A loop tyrosine on the target, a DUF1643 domain-containing protein, lay within reach of all three CDR loops of the starting nanobody. All structures and binding outcomes here were computed, and none was measured.

Target sequence: MGDTLDVFPTEVKASATISRCGAYRYRLERQWDSEKAKVAFLMLNPSIADACQDDPTIRRCIGFARAWGHGGLIVGNLFALRSTDPKALYDHPDPIGPDNDRHLLSIAQSARKIICAWGTHGTLHDRGREVAERLAFFNPAALKLTADGHPVHPLYVAASTQPKEYFAR

Starting nanobody: EVQLVESGGGLVQAGGSLRLSCAASGFTFDYYLMYWYRQAPGKQRVVVASIDIEGGTDYSNSVKGRFTISRDNAKNTVYLQMNSLKPEDTAVYYCARAENIIGGEKLHWGQGTQVTVSS

In silico complex, binder last:
Amino acid sequence: MGDTLDVFPTEVKASATISRCGAYRYRLERQWDSEKAKVAFLMLNPSIADACQDDPTIRRCIGFARAWGHGGLIVGNLFALRSTDPKALYDHPDPIGPDNDRHLLSIAQSARKIICAWGTHGTLHDRGREVAERLAFFNPAALKLTADGHPVHPLYVAASTQPKEYFAR
Amino acid sequence: EVQLVESGGGLVQAGGSLRLSCAASGFTFDYYLMYWYRQAPGKQRVVVASIDIEGGTDYSNSVKGRFTISRDNAKNTVYLQMNSLKPEDTAVYYCARAENIIGGEKLHWGQGTQVTVSS
């Protein structure tokens, strides 16, 4: 299988935190400068980007983090469930994951800035609002909001975008 | 249906130039990041360049300074101008669009166009 707990390579340290059963990915990390703070991105659910090369989403997030002067990236998700089935978030008895809220809090405590970027599907199980409220103390931000106030995914936002404060309602 | 059709590949001598085109249809082209990837024989498909919705670009280190990605939103077309070509640039070049979906990402690929750089 190509989606491993390790990522390699050259100047970027990479890791992922996956549940013992393998069903959940609670965090993914990339670090290129240990002397600089990390930024966190909170998205909808894990991609299969744990392999030897970054997917477009992770590459985009690294681009933002580097442009803002950070030395690392932490990715967390509203739903930690790993699945190749798009319907799994609706059909699985626990798409969030039993340890996900603990990891989201730890991510928020570890990052200098938290970017909410989970898109319109964050309304599933009211999860986006719930997470934003739990993490409100850390002053989460977003790159861009939809007309209905949903934080837009990094793939749909220009590289020059600066984050702004995000308030769930 | 999303369609991406690459053209402009061919055989060229080292030091030469080629311009690749990718005609896009079936989606609102202006709203998406567009990519060029390449796949050398026996190797993984890797990103070469990207261009965002406001024209911001990024390049892999191996092509920076030699390749230029651009887009023409009126023609729903993305381009890759390849200069100072090297034999190491020999590959099938793919246009791609990434879409965030539930369950991860979906990459929509074209069929590819062969670029062969002779020494």

Numbering runs sequentially along each chain, not by an antibody scheme. That tyrosine, Tyr156, shared the site with a target helix bearing Pro56, Thr57, Arg59 and Arg60, and a largely nonpolar patch around Pro86.

## Mutant 1: I53L and E105D

Binder Ile53 in CDR2 grazed target Tyr156 and Ala158, while Glu105 in CDR3 hydrogen-bonded to target Thr57 and lay against Asp55, Pro56 and Leu155. This mutant was predicted to bind far more weakly than the starting design. It had no reliable pose, and the contacts did not explain why two conservative swaps cost so much.

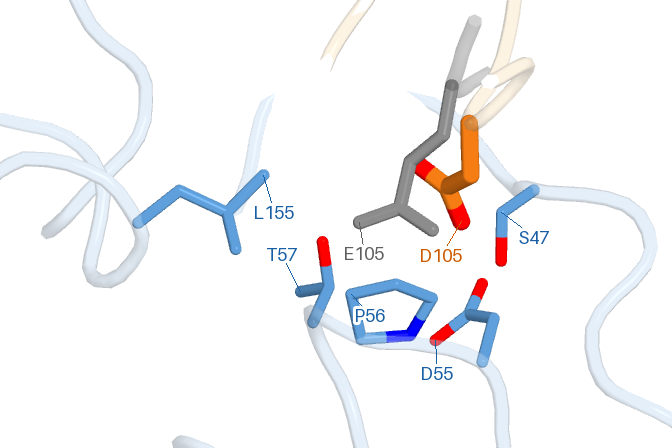
E105D overlaid on the earlier pose, with the old side chain gray, the new one orange and target residues, including Asp55 and Thr57, blue. Each close-up shows one of several predicted models, with close polar atoms joined by dashes; only those that persist from model to model count as bonds in the text.

## Mutant 2: I53L and E54Y

I53L was paired with an aromatic swap at binder Glu54, which rested on target Ala158. Together they greatly weakened predicted binding. The mutant could not be placed with confidence; added bulk or lost negative charge may have mattered, but neither swap was isolated.

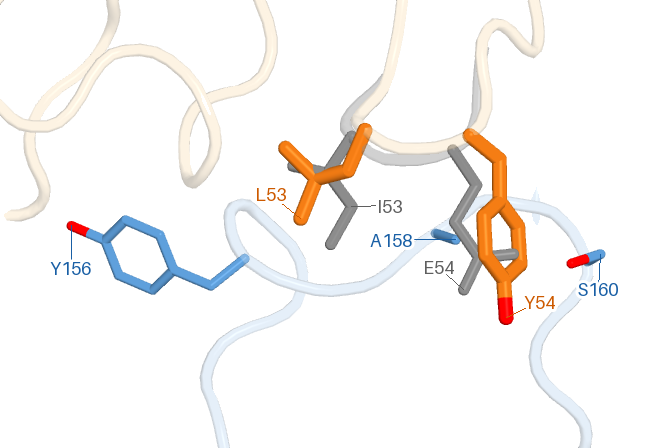
I53L and E54Y overlaid on the earlier pose, beside target Tyr156, Ala158 and Ser160.

## Mutant 3: A98P and N100L

In CDR3, Ala98 sat against target Pro56 and Leu155, and Asn100 hydrogen-bonded to target His153 and, through its backbone, Tyr156. Versus the current lead, this was modelled as much the weaker binder. No dependable pose emerged. Proline may have distorted the loop, and leucine's side chain could not hydrogen-bond.

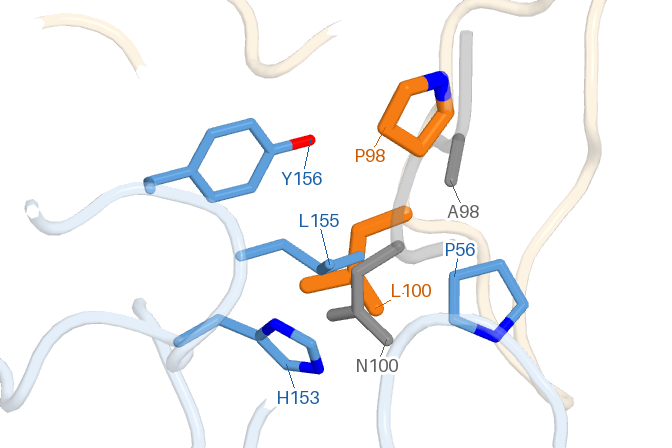
A98P and N100L with target Pro56, His153, Leu155 and Tyr156.

## Mutant 4: A98M and G104L

These swaps enlarged binder Ala98, against target Pro56 and Leu155, and binder Gly104, which skimmed target Asn45, Pro46 and Ser47. They made the nanobody a far poorer predicted binder than the current lead. Its placement was uncertain, and either side chain might have crowded CDR3.

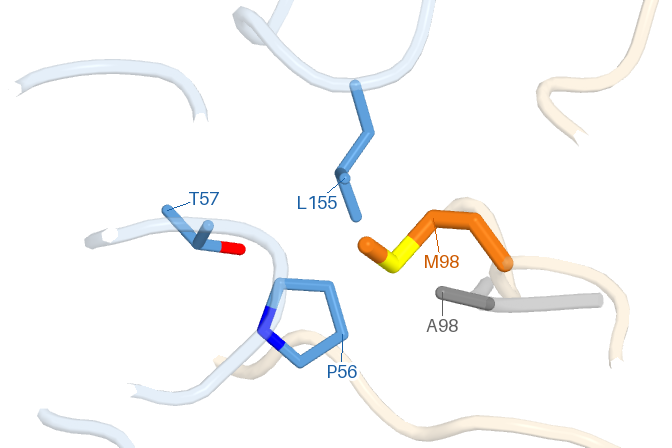
A98M overlaid on the earlier pose, near target Pro56, Thr57 and Leu155.

## Mutant 5: G103D

Gly103 in CDR3 only brushed target Asn45, Pro46 and Ser83. Aspartate rendered the nanobody far less potent in modelled binding. No convincing complex formed, perhaps because this turn needed glycine's small size or backbone freedom.

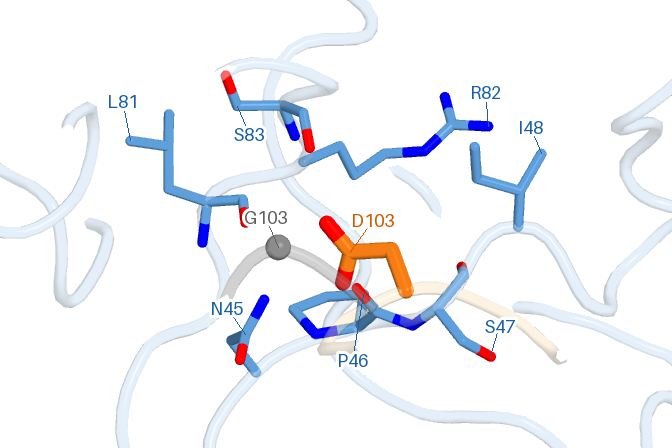
G103D overlaid on the earlier pose, near target Asn45, Pro46 and Ser83.

## Mutant 6: I102Q

Ile102 in CDR3 nestled among target Pro86, Leu89, Tyr90 and His121. The glutamine mutant was expected to bind far more weakly than the current lead. It lacked a trustworthy pose; a polar amide probably suited these rings and aliphatic surfaces poorly.

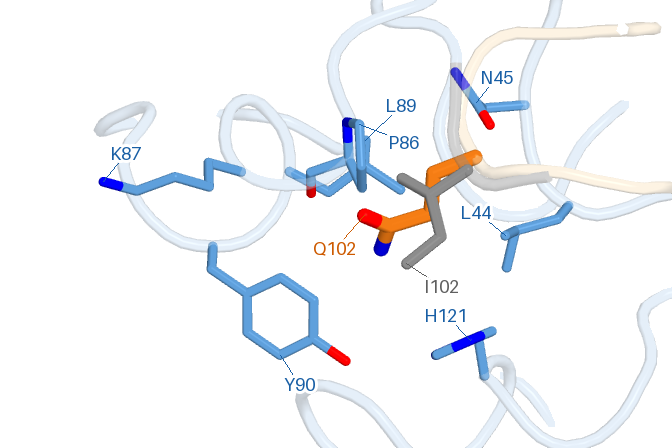
I102Q among target Pro86, Leu89, Tyr90 and His121.

## Mutant 7: I53L and I102L

Two binder isoleucines became leucines: Ile53, lightly touching target Tyr156 and Ala158, and Ile102, in the target's Pro86 patch. The pair strengthened predicted binding, and this mutant became the current lead.

Leu53 now packed against target Tyr156 and Val157, while Leu102 kept target Pro86, Tyr90 and His121 but lost Leu89. Moving the branch point outward may have improved the fit while keeping both side chains nonpolar, though neither swap could be credited alone.

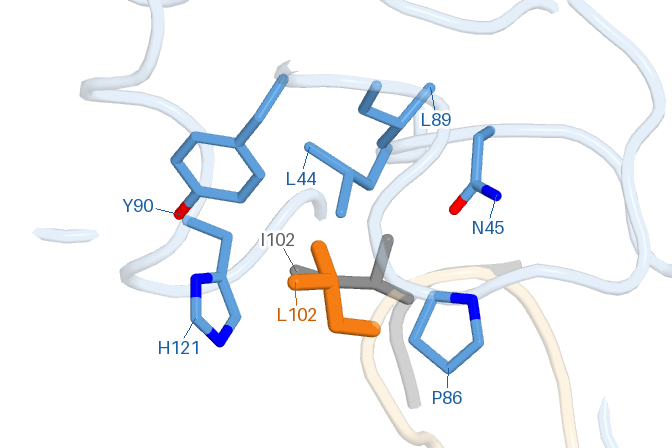
I102L among target Pro86, Leu89, Tyr90 and His121.

## Mutant 8: L33W

Leu33 in CDR1 lay against target Arg60 and Leu155. Versus the current lead, the tryptophan mutant was computed to be the weaker binder.

Trp33 contacted target Arg60, Ala158 and Ala159 and hydrogen-bonded to the Val157 backbone, and binder Tyr35 gained a hydrogen bond to Arg60. However, binder Asp52 lost its salt bridge to Arg60, and Leu53 its packing on target Tyr156. The large ring apparently displaced more valuable contacts than it added.

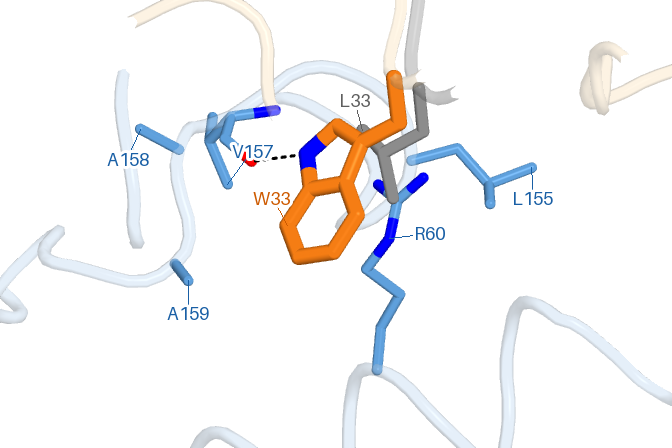
L33W with target Arg60, Val157, Ala158 and Ala159.

## Mutant 9: N100D

Binder Asn100 hydrogen-bonded to target His153 and leaned on Tyr156. Relative to the current lead, aspartate made a far poorer predicted binder. No pose was reliable. Since the shape hardly changed, the site probably needed a neutral amide able to donate a hydrogen bond.

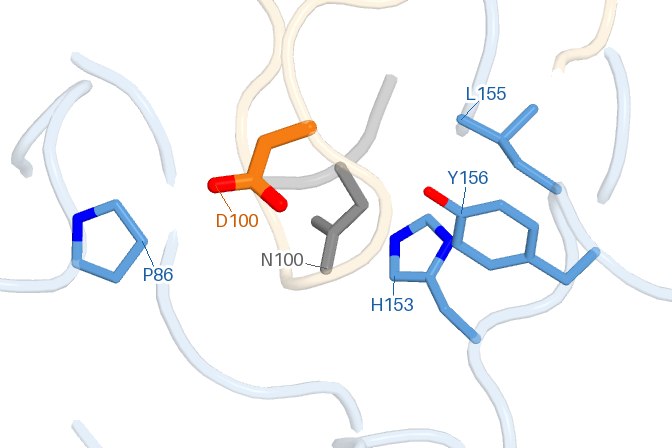
N100D beside target His153, Leu155 and Tyr156.

## Mutant 10: A98L and G104H

Binder Ala98 contacted target Pro56 and Leu155, and Gly104 just reached target Asn45. The swaps rendered the nanobody less potent in predicted binding.

Leu98 kept the same partners, while His104 hydrogen-bonded to the target's Ser83 backbone and met Thr84 and Pro86. The nanobody moved, gaining backbone hydrogen bonds to target Asn45 but lifting binder Leu107 off Pro56. Accommodating the larger residues may have cost more than the new bonds repaid.

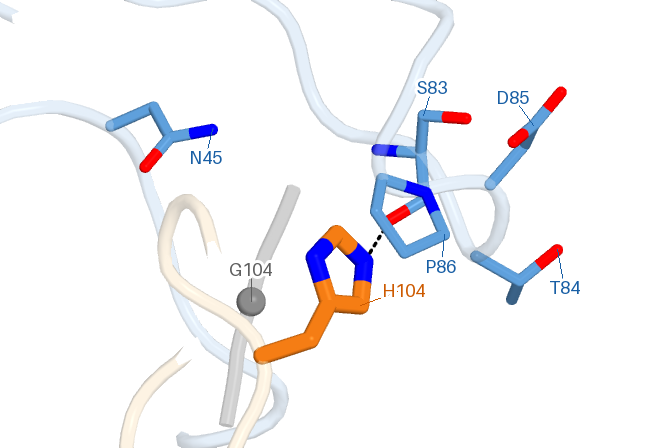
G104H near target Asn45, Ser83, Thr84 and Pro86.

## Mutant 11: Y31N

Tyr31 in CDR1 made only glancing contact with target Tyr156. The asparagine mutant was predicted to bind more strongly than the current lead and replaced it. Asn31 touched Tyr156 just as lightly, so the contacts did not explain the gain.

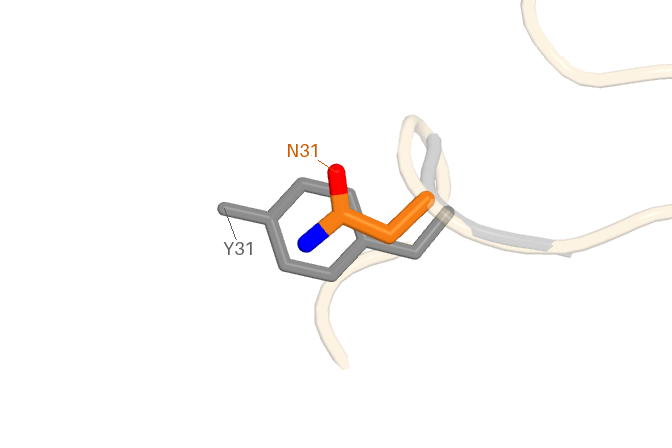
Y31N, with no target residue close enough to be drawn.

## Mutant 12: E105D

Binder Glu105 hydrogen-bonded to target Thr57 and packed against it, Pro56 and Leu155, close to the like-charged Asp55. Shortening it strengthened modelled binding, and the swap was kept.

Asp105 retained the bonds to Thr57's side chain and backbone and stayed near Asp55, but packed only against Pro56. Target Arg59 traded a salt bridge with binder Asp58 for a hydrogen bond with binder Tyr37. The current lead now held both swaps from mutant 1, suggesting that their effect depended on Y31N, I102L or both.

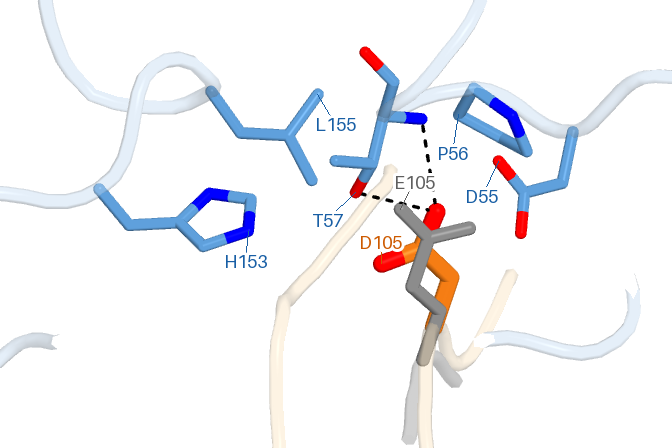
E105D with target Asp55, Pro56, Thr57 and Leu155.

## Mutant 13: L102T and D105Q

Binder Leu102 rested on target Pro86 and His121, and Asp105 bonded to target Thr57. Versus the current lead, this mutant was predicted to be much the weaker binder. Its pose was unresolved. Less nonpolar surface at 102 or loss of the carboxylate at 105 could have been responsible.

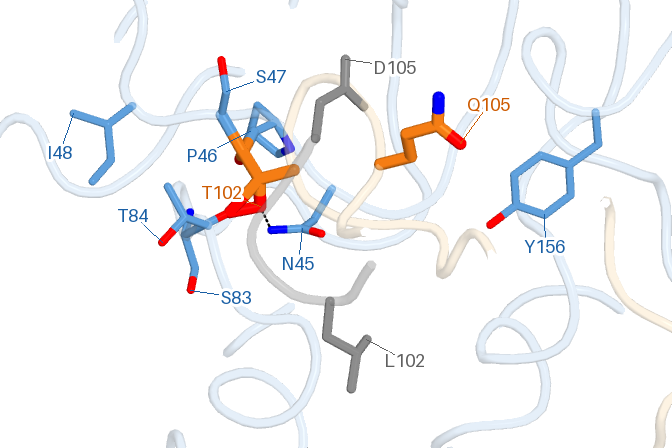
L102T and D105Q with target Asn45, Ser47, Ser83 and Tyr156.

## Mutant 14: E99L

Glu99 in CDR3 had only marginal contact with target Leu155 and Tyr156. Leucine made the nanobody a far poorer computed binder than the current lead. There was no credible pose, and such slight contacts did not account for the loss; glutamate may have supported the loop's shape.

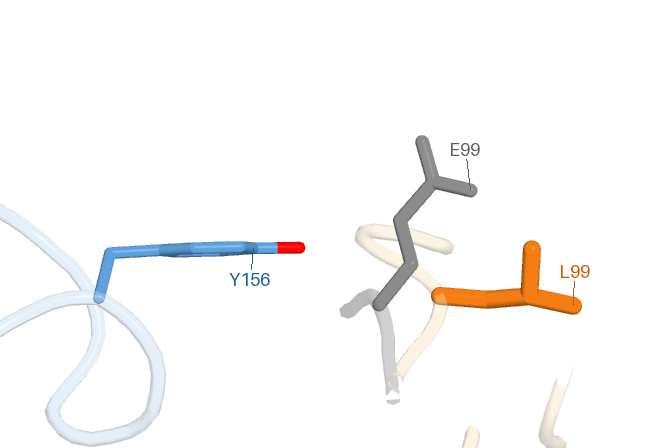
E99L beside target Tyr156.

## Mutant 15: E54R and G103S

Binder Glu54 lay on target Ala158 and hydrogen-bonded to Ser160, while Gly103 skirted target Asn45, Ser83 and Thr84. The swaps left the nanobody far less potent in predicted binding. It could not be positioned reliably. Charge reversal may have hurt, as may losing the glycine, consistent with G103D.

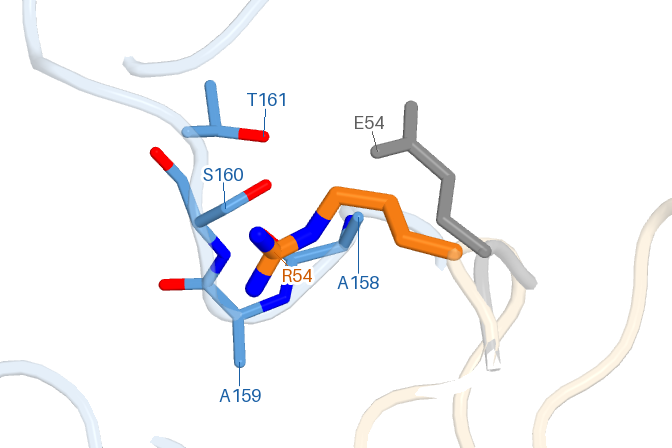
E54R overlaid on the earlier pose, near target Ala158, Ala159 and Ser160.

## Mutant 16: D52N

Asp52 in CDR2 formed a salt bridge with target Arg60, touched Ala158 and hydrogen-bonded to the Ala159 backbone. The asparagine mutant was expected to bind far more weakly than the current lead. No pose was secure. Asparagine kept the size but removed the charge, pointing to the salt bridge as the likely cause.

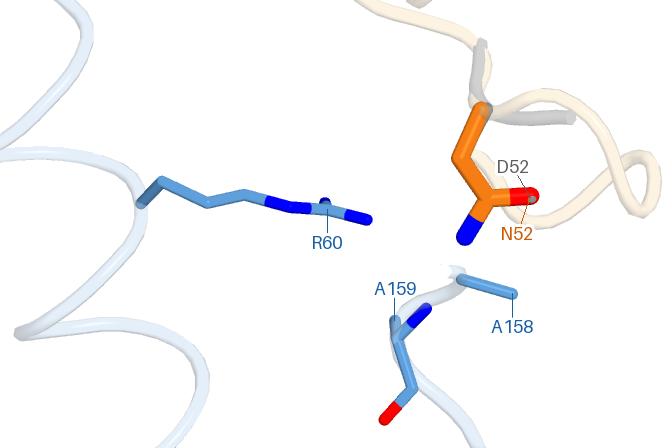
D52N overlaid on the earlier pose, with target Arg60, Ala158 and Ala159.

## The final design and the target's preferences

The best design was mutant 12, carrying Y31N, I53L, I102L and E105D. It was predicted to bind far better than the start, with a confidently modelled interface.

Final nanobody: EVQLVESGGGLVQAGGSLRLSCAASGFTFDNYLMYWYRQAPGKQRVVVASIDLEGGTDYSNSVKGRFTISRDNAKNTVYLQMNSLKPEDTAVYYCARAENILGGDKLHWGQGTQVTVSS

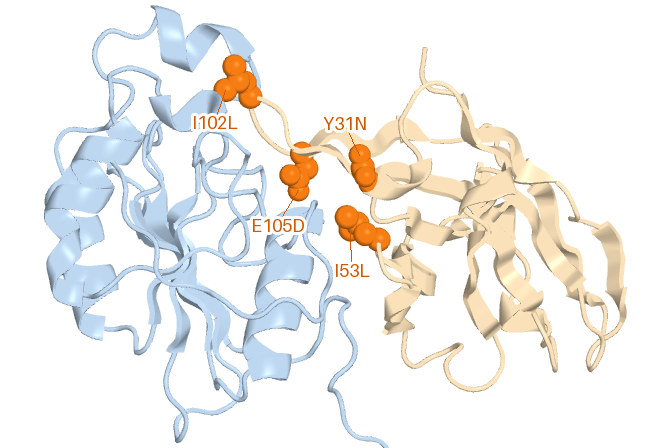
The final complex, with the target pale blue, the binder pale orange and side chains that differ from the start as orange spheres.

The predictions favored an acid at binder position 52 facing target Arg60, a neutral amide at 100 against target His153 and Tyr156, and an aliphatic residue at 102 on target Pro86 and His121. They also favored a carboxylate at 105 bonded to target Thr57, with aspartate preferred in the final background. Binder Tyr32 and Leu53 covered Tyr156, and asparagine outperformed tyrosine at nearby position 31.

The predictions disfavored neutralizing binder Asp52, charging Asn100, making position 102 polar, and the replacements tried for Glu99 and Gly103, despite how little those two touched the target. Mutants with extra bulk at 33, or at 98 and 104 together, also fared worse, even when they gained hydrogen bonds.